Sequence changes in an 84-residue minibinder against a cyclic nucleotide-binding domain

The target is a cyclic nucleotide-binding domain-containing protein, and the sequence shown may be one domain of it.

Target sequence: MLTEFEAYLQMHGLPGEAIHRISGLATRRTLRRNEFLFRTGEICRHKVFVLKGLLRTYNTTPDGNEHILQFSPEHSWTLDVESYDRQVPSLAGIGAIEHSELLLWHKPDFNTLLAEVPQLKIFADQLIARNVHQSRHRILTALSATPEEKYEDFVRTFPGLLSRLPLRMIASYLGISLKTLNRVRHAQLQRS

Starting binder sequence: MMTKDQKVLLLLLLRQLEALLPALGWKDFDKFMKDSGDGEDFNPNFDEIEDMPDDKLRAFAKKLVSKLEKMDKDDDDDDDDYYR

Predicted starting complex, target first:
Amino acid sequence: MLTEFEAYLQMHGLPGEAIHRISGLATRRTLRRNEFLFRTGEICRHKVFVLKGLLRTYNTTPDGNEHILQFSPEHSWTLDVESYDRQVPSLAGIGAIEHSELLLWHKPDFNTLLAEVPQLKIFADQLIARNVHQSRHRILTALSATPEEKYEDFVRTFPGLLSRLPLRMIASYLGISLKTLNRVRHAQLQRS
Amino acid sequence: MMTKDQKVLLLLLLRQLEALLPALGWKDFDKFMKDSGDGEDFNPNFDEIEDMPDDKLRAFAKKLVSKLEKMDKDDDDDDDDYYR
């Protein structure tokens, strides 16, 4: 599975020397279905890349309700940004929806790579810019979109995730009730 | 009118976005936070979310997003994906 990661980096234009250095500091981690990488309130110490499987980023409020912030399928990067950057308790946990195989870098190792591999720094900055754009879009959708528009945007953003997720998780991610999600999906299927 | 769960979700999304801004090199982030909070620290937490006025949360969200739209226009050239 490191070969798949190396191909991913090559596809994104990184040279072989850089790829070898980045891969060489990764550790592998397997999560079983429903296993947590870390929970809300723990400290995020690693950069994470998903080789296989599907993760969610979530917060559990004191009343026990779970709020899903992000889905991370194959070839996604994930972490809690504030916890990772500042080494403080995280607002979010990260857990596996499916059996998942991950690559992890300890923060000091990844910082060394960023300092020594300019191509990685450029690539990482582009990923951050895409994450900001996506977060902005998601907030705008939360403030103004209809349930129908939220669902349509989800299908566009995550092709193929509908069959991999319980509807309850999709409803949580969209900020709508399961009843509303079922209504919107049913109406969508009835359109010619 | 937002439900409690919708307010919590929006708060979490805003905090994730807020955490990304220093990585973009925003040097005036602390000033932006003060300007957005009506001259006070607007830093809501989950224990207070039920009492948080919808309009205040929406106003903060719109202000943050509007600033990012300006940055997004200035950074359009950075969307040159070197993969293809």

Every structure, contact and ranking below reflects how a structure prediction model sees the interface; none of it was measured in a laboratory.

1. The first variant carried a single replacement, L12→Q, in the binder's first helix. L12 lay against N59, H67 and L69, which sit on strands of the target. The variant ranked better than the starting design and became the parent. Q12 kept all three neighbors and added a hydrogen bond to the target's N59. A likely reason is that this patch mixes polar and greasy side chains, and glutamine can serve both, whereas leucine leaves the polar groups without a partner. The gain came despite the loss of hydrogen bonds from the binder's Q6 and R58.

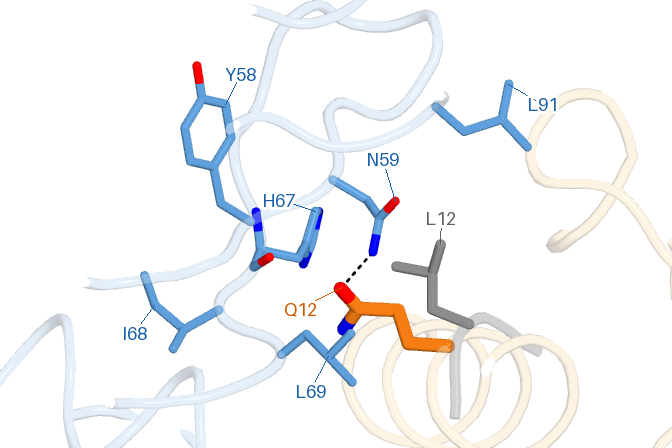
Close-up of L12→Q, with the old side chain in gray, the new one in orange and the target's Y58, N59, H67, I68, L69 and L91 in blue. Here and below, any dashes link polar atoms that lie close in one sampled model; the text goes by what most predictions agree on, which may be fewer bonds.

2. The next variant combined F46→V + E69→D + D81→G. In the parent, F46, on a loop, rested against the target's N59 and T61; E69, in the third helix, came only marginally near the target's R136; D81 had no lasting contact. The combination ranked worse and was dropped. D69 did form a salt bridge with the target's R136, but V46 was left with no more than a slight touch on P62. The smaller valine probably could not fill the space of the phenylalanine ring, though the three replacements were not separated. The binder's L10 also lost its contact with the target's L143.

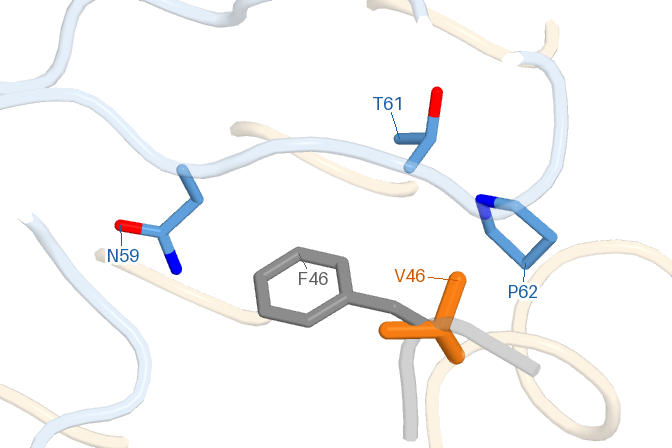
Close-up of F46→V, with the target's N59, T61 and P62 drawn.

3. Here L10→A + L68→N + M71→A were made together. L10, in the first helix, packed against the target's I139 and L143; L68, in the third, against V132 and R136. M71 had no lasting contact. The result ranked far worse, and the parent stayed in place. The model could not place this binder on the target with confidence, so there are no new contacts to interpret. Two of the replacements cut back greasy side chains that met the target, which plausibly weakened the predicted interface, but the blame cannot be divided among the three.

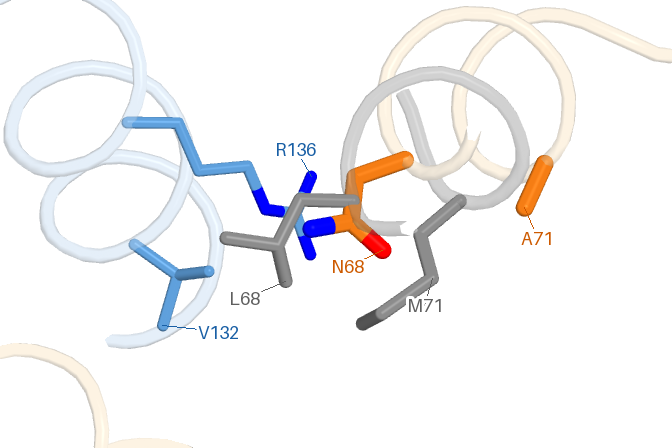
Close-up of L68→N and M71→A, with the target's V132 and R136 drawn.

4. L13→K was tried alone. L13, in the first helix, sat against R138 and I139 on a helix of the target. The change made no real difference to the ranking, and the parent was kept. K13 still lay along R138 and I139 and gained a hydrogen bond to the target's S135, but its positive charge was now close to that of R138. The new bond and the charge repulsion may have roughly cancelled. Elsewhere, the binder's Q12 lost its hydrogen bond to N59 while D5 gained one to H67.

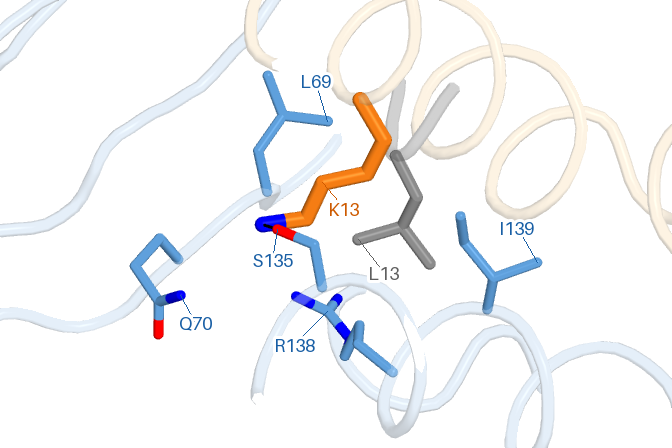
Close-up of L13→K, with the target's L69, Q70, S135, R138 and I139 drawn.

5. The next single replacement was Y82→Q, in the binder's C-terminal tail. Y82 had no lasting contact with the target in the parent. The variant ranked level with the parent and was not carried forward. Q82 made no lasting contact either, which fits the flat result: a side chain that does not meet the target has little direct way to change the predicted interface.

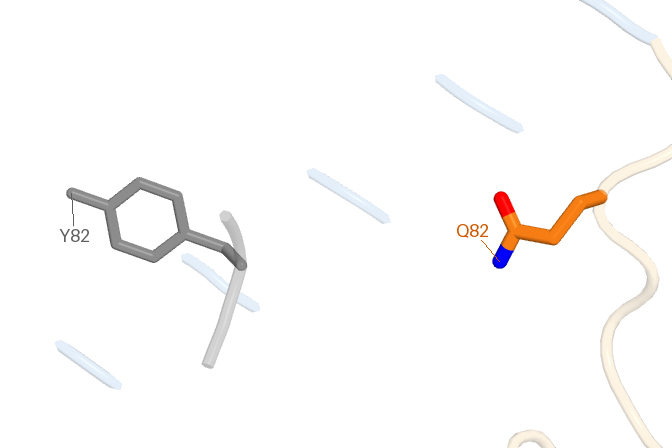
Close-up of Y82→Q, with the old binder laid onto the new pose and no target residue close enough to be drawn.

6. Three replacements followed together: V8→T + D77→F + D80→I. V8, in the first helix, packed against the target's T61 and H67, while D77 and D80, both in the tail, had no lasting contact. This variant ranked better, so all three replacements were carried into a new parent. T8 kept H67 but let go of T61, F77 only grazed the target's A129, and I80 remained without a contact. The binder also settled in a somewhat different position, with R58 hydrogen-bonded to the backbone of the target's L143. The direct contacts do not explain the improvement, and none of the three can be singled out.

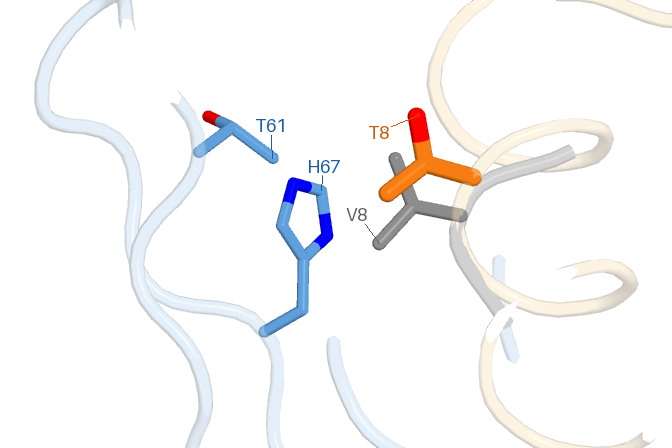
Close-up of V8→T, with the target's T61 and H67 drawn.

7. V65→A + L68→V + Y82→K came next. V65, in the third helix, packed against the target's R136 and I139; L68 lay only lightly on R136; Y82 was still without a lasting contact. The ranking hardly moved, and the parent stayed. A65 now sat against L140, and its backbone hydrogen-bonded to R136, while V68 had light contact with V132 and R136. K82 found no partner. The shorter side chains at 65 and 68 were apparently tolerated, perhaps because they are still nonpolar.

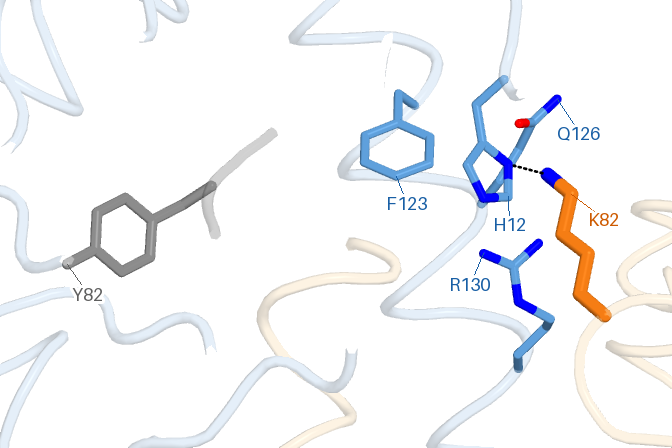
Close-up of Y82→K, with the old binder laid onto the new pose and the target's H12, F123, Q126 and R130 drawn.

8. L13→K was tried again, this time on the newer parent, where L13 still packed against the target's R138 and I139. It ranked far worse and was rejected. K13 touched the same two residues, with its positive charge again near that of R138, but it made no hydrogen bond to S135 this time. Without that compensation, the like charges offer a reasonable explanation for the drop. The binder also shifted on the target, so the lysine may not be the whole story.

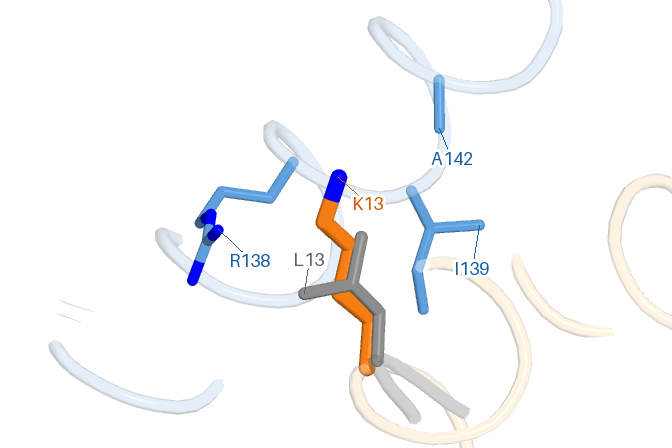
Close-up of L13→K, with the target's R138, I139 and A142 drawn.

9. This variant joined Q12→A + R58→M + Y83→H. Q12 touched the target's N59 and L69. R58, in the third helix, packed against L143 and hydrogen-bonded to its backbone, and Y83, in the tail, lay on L127. The outcome was about even with the parent, which was retained. A12 kept only L69, M58 kept L143 without the hydrogen bond, and H83 lost its contact. Small gains by the binder's A19 and L68, at the target's E82 and R136, may have offset these losses, but the combination does not show what each replacement did.

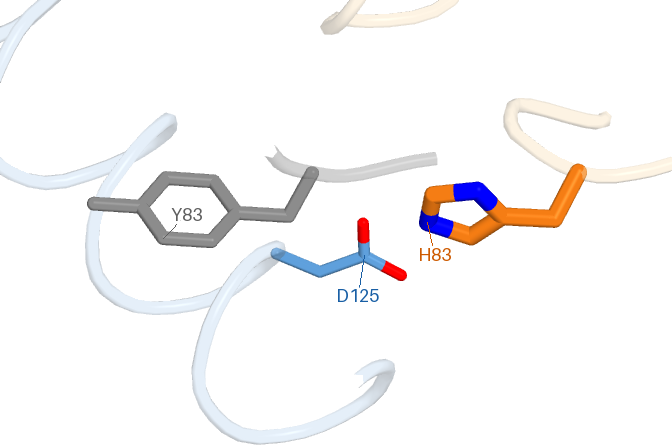
Close-up of Y83→H, with the old binder laid onto the new pose and the target's D125 drawn.

10. Q16→H + V65→A + Y83→L were tested together. Q16, in the first helix, was only in loose contact with the target's L69 and Q70; V65 packed against R136 and I139, and Y83 against L127. Again there was no clear change in rank, and the parent was kept. H16 formed a hydrogen bond to the target's N131, A65 met L140 and made a backbone hydrogen bond to R136, and L83 had no lasting contact. Meanwhile the binder's Q12 lost L69, so gains and losses may have balanced.

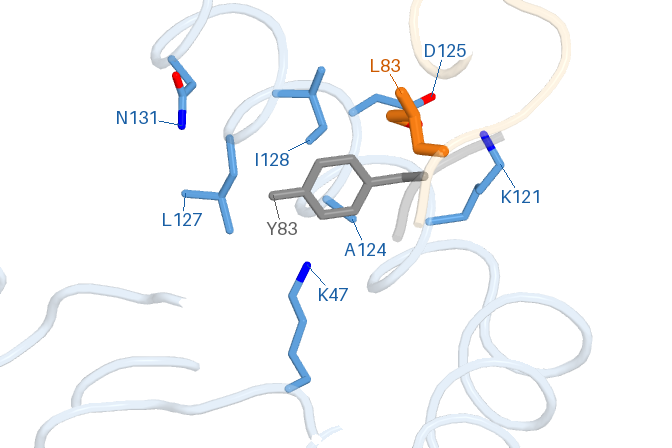
Close-up of Y83→L, with the target's K47, K121, A124, D125, L127, I128 and N131 drawn.

11. The next set was Q6→Y + Q12→V + V65→W. Q6, near the start of the first helix, was only marginally close to the target's K150 and G175; Q12 touched N59 and L69; V65 packed against R136 and I139. This variant ranked far worse, and the parent stood. The model again gave no trustworthy placement, so the new contacts are unknown. Two bulky aromatic rings and the loss of a polar side chain at 12 are all possible causes, and nothing here separates them.

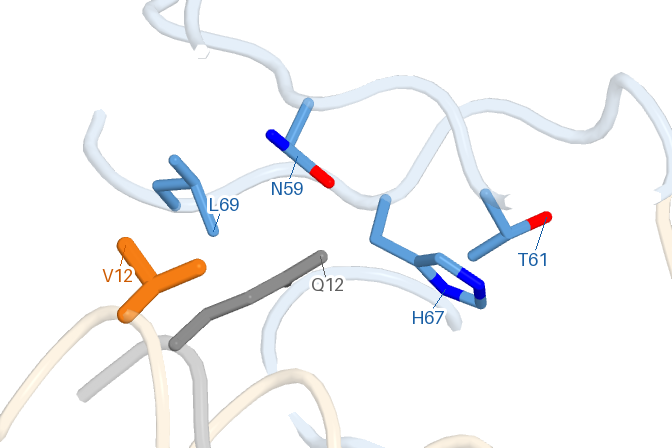
Close-up of Q12→V, with the target's N59, T61, H67 and L69 drawn.

12. L17→F + A61→F + F77→W enlarged three side chains at once. L17, in the first helix, packed against the target's I139; A61, in the third, against L143; F77 only skimmed A129. The variant ranked worse and was set aside. F61 reached both I139 and L143, but F17 lost I139 for a weak contact with V132, and W77 had no lasting contact. The extra bulk may have disturbed the fit, since the binder moved on the target, though no single replacement can be held responsible.

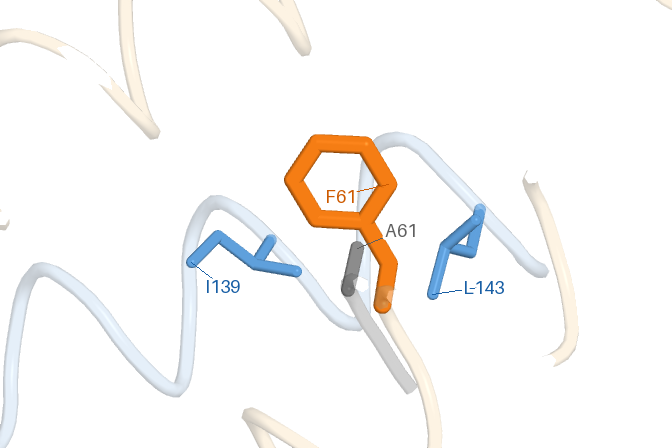
Close-up of A61→F, with the target's I139 and L143 drawn.

13. D81→Q was a lone change in the tail, at a residue without a lasting target contact. It ranked about the same as the parent and was not adopted. Q81 made no lasting contact either, so a neutral result is unsurprising. Small changes appeared elsewhere: the binder's A19 and L20 gained contacts with the target's E82 and V81, and K62 lost one with L143.

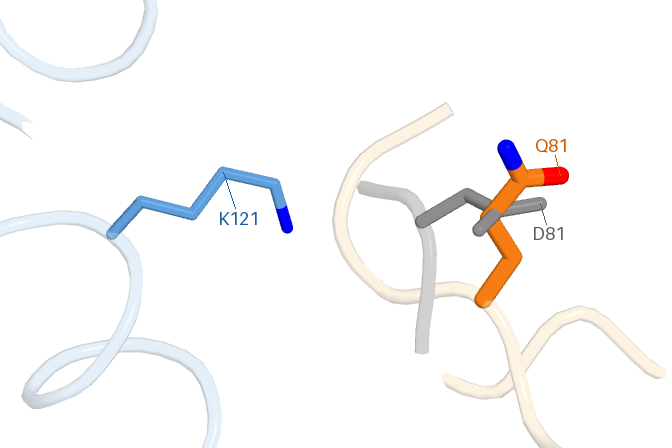
Close-up of D81→Q, with the target's K121 drawn.

14. Three tail residues were replaced together: Y82→E + Y83→I + R84→N. Y82 had no lasting contact, Y83 packed against the target's L127, and R84 came only loosely near K47, V81 and I128. The ranking was essentially unchanged, and the parent remained. None of the new side chains kept a lasting contact. The tail's few contacts in this parent therefore seem to have counted for little in the prediction.

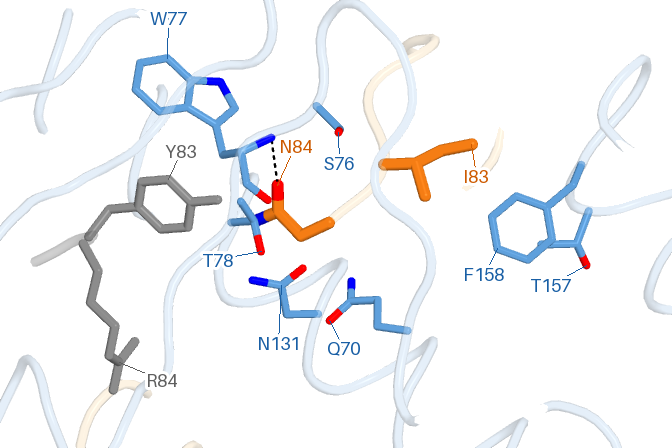
Close-up of R84→N and Y83→I, with the old binder laid onto the new pose and the target's Q70, S76, W77, T78, N131, T157 and F158 drawn.

15. A61→W was tried by itself. A61, in the third helix, packed against the target's L143. The variant ranked far worse and was discarded. W61 still touched L143, but the binder's R58 lost both its packing on that residue and its hydrogen bond to the backbone there, and K62 lost its contact too. The large indole ring probably crowded out its neighbors, gaining no new target residue in return.

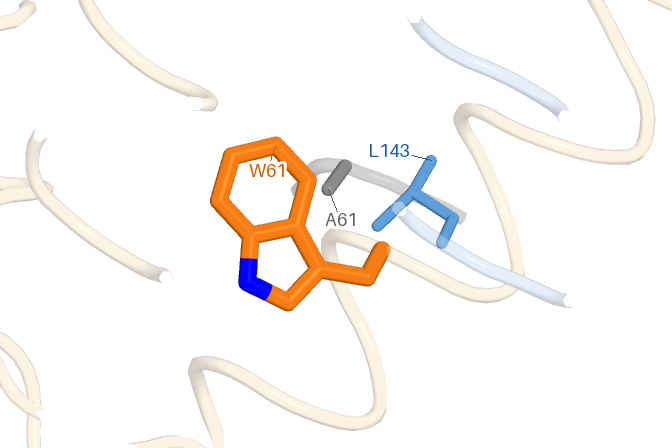
Close-up of A61→W, with the old binder laid onto the new pose and the target's L143 drawn.

16. L9→N + Q16→H + A23→Q all fell in or at the end of the first helix. L9 made only slight contact with several target residues, among them I68, R138 and the stretch from S172 to G175. Q16 was loosely near L69 and Q70, and A23 packed against I128. The trio ranked better, and all three replacements joined the parent. N9 now packed against the target's G175, H16 against L69, and Q23 against V81 as well as I128. Firmer contact at each position is a plausible reason, but the share of each is unknown.

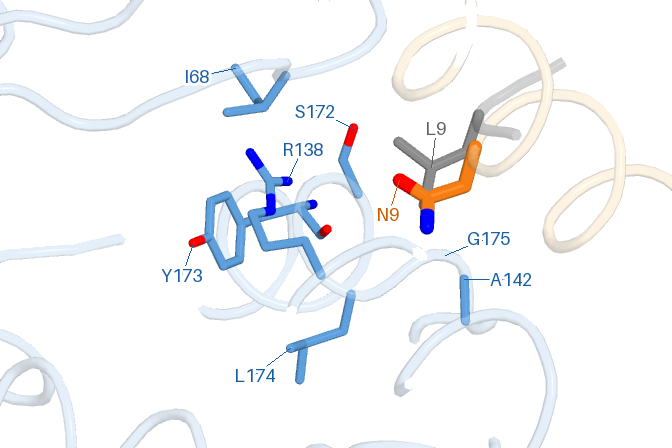
Close-up of L9→N, with the target's I68, R138, A142, S172, Y173, L174 and G175 drawn.

17. The last variant was Q6→E + V65→A + L68→V. Q6 was again only marginally close to the target's K150 and G175; V65 packed against R136, I139 and L140; L68 against V132 and R136. It ranked about level with the parent and was not carried forward. E6 formed a salt bridge with K150, as opposite charges would allow, A65 kept L140 and made a backbone hydrogen bond to R136, and V68 kept only R136. The new salt bridge may have been offset by the lighter packing from the third helix.

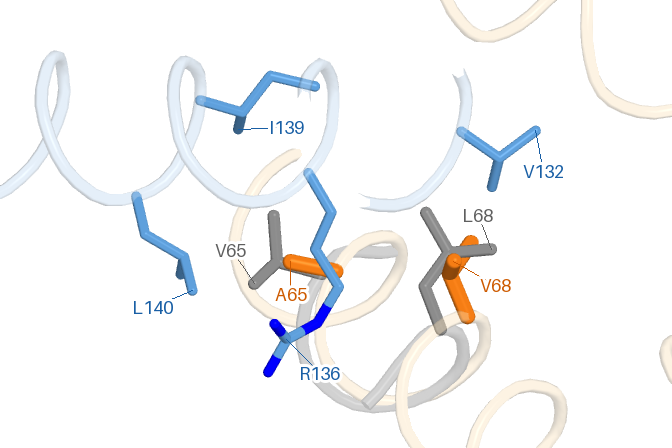
Close-up of V65→A and L68→V, with the target's R136, V132, I139 and L140 drawn.

The overall best was therefore the parent formed in the sixteenth trial, carrying V8→T, L9→N, L12→Q, Q16→H, A23→Q, D77→F and D80→I. It ranked far better than the starting design, and its predicted interface is confident.

Final binder sequence: MMTKDQKTNLLQLLRHLEALLPQLGWKDFDKFMKDSGDGEDFNPNFDEIEDMPDDKLRAFAKKLVSKLEKMDKDDDFDDIDYYR

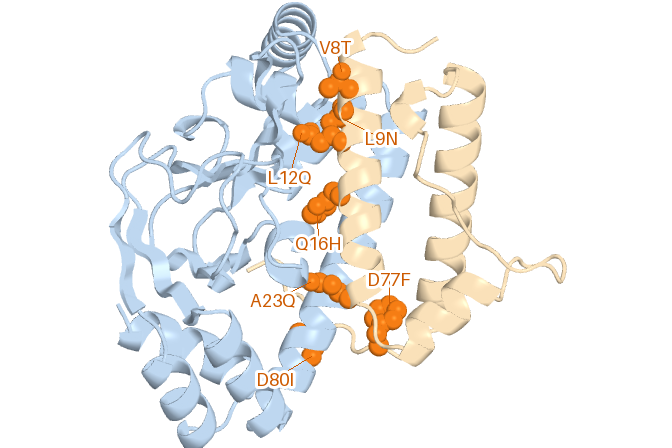
The whole final complex, with the target in pale blue, the binder in pale orange and the side chains that differ from the start as orange spheres.

What this target appears to want is a binder whose first helix combines greasy and polar side chains. The predictions favor leucines at 10, 13, 17 and 20, facing the target's I139, L143, V132 and nearby residues. They also favor glutamine at 12, which in the final model hydrogen-bonds to N59 and still packs against H67 and L69. That preference over leucine was seen in isolation; alanine at 12 appeared only in a neutral combination. Asparagine at 9, histidine at 16 and glutamine at 23 are favored as a set, not individually.

On the third helix, position 61 is best kept small: tryptophan alone was strongly disfavored, and phenylalanine appeared in a combination that ranked worse. Positions 65 and 68 suit modest nonpolar side chains, with alanine and valine respectively tolerated in combinations. R58 holds the backbone of L143 in the final model, though methionine there was tolerated in one combination. K4 pairs with the target's D63, and D72 with H133 and R136; these charge-matched contacts look worth keeping, although neither binder residue was tested.

The main thing to avoid is a positive charge at 13, close to the target's R138: its effect ranged from neutral to strongly unfavorable. A new salt bridge does not guarantee a better ranking, as the variants with D69 and E6 showed. Changes at 81 to 84 mostly mattered little, so the predictions favor spending effort on the two helices that meet the target.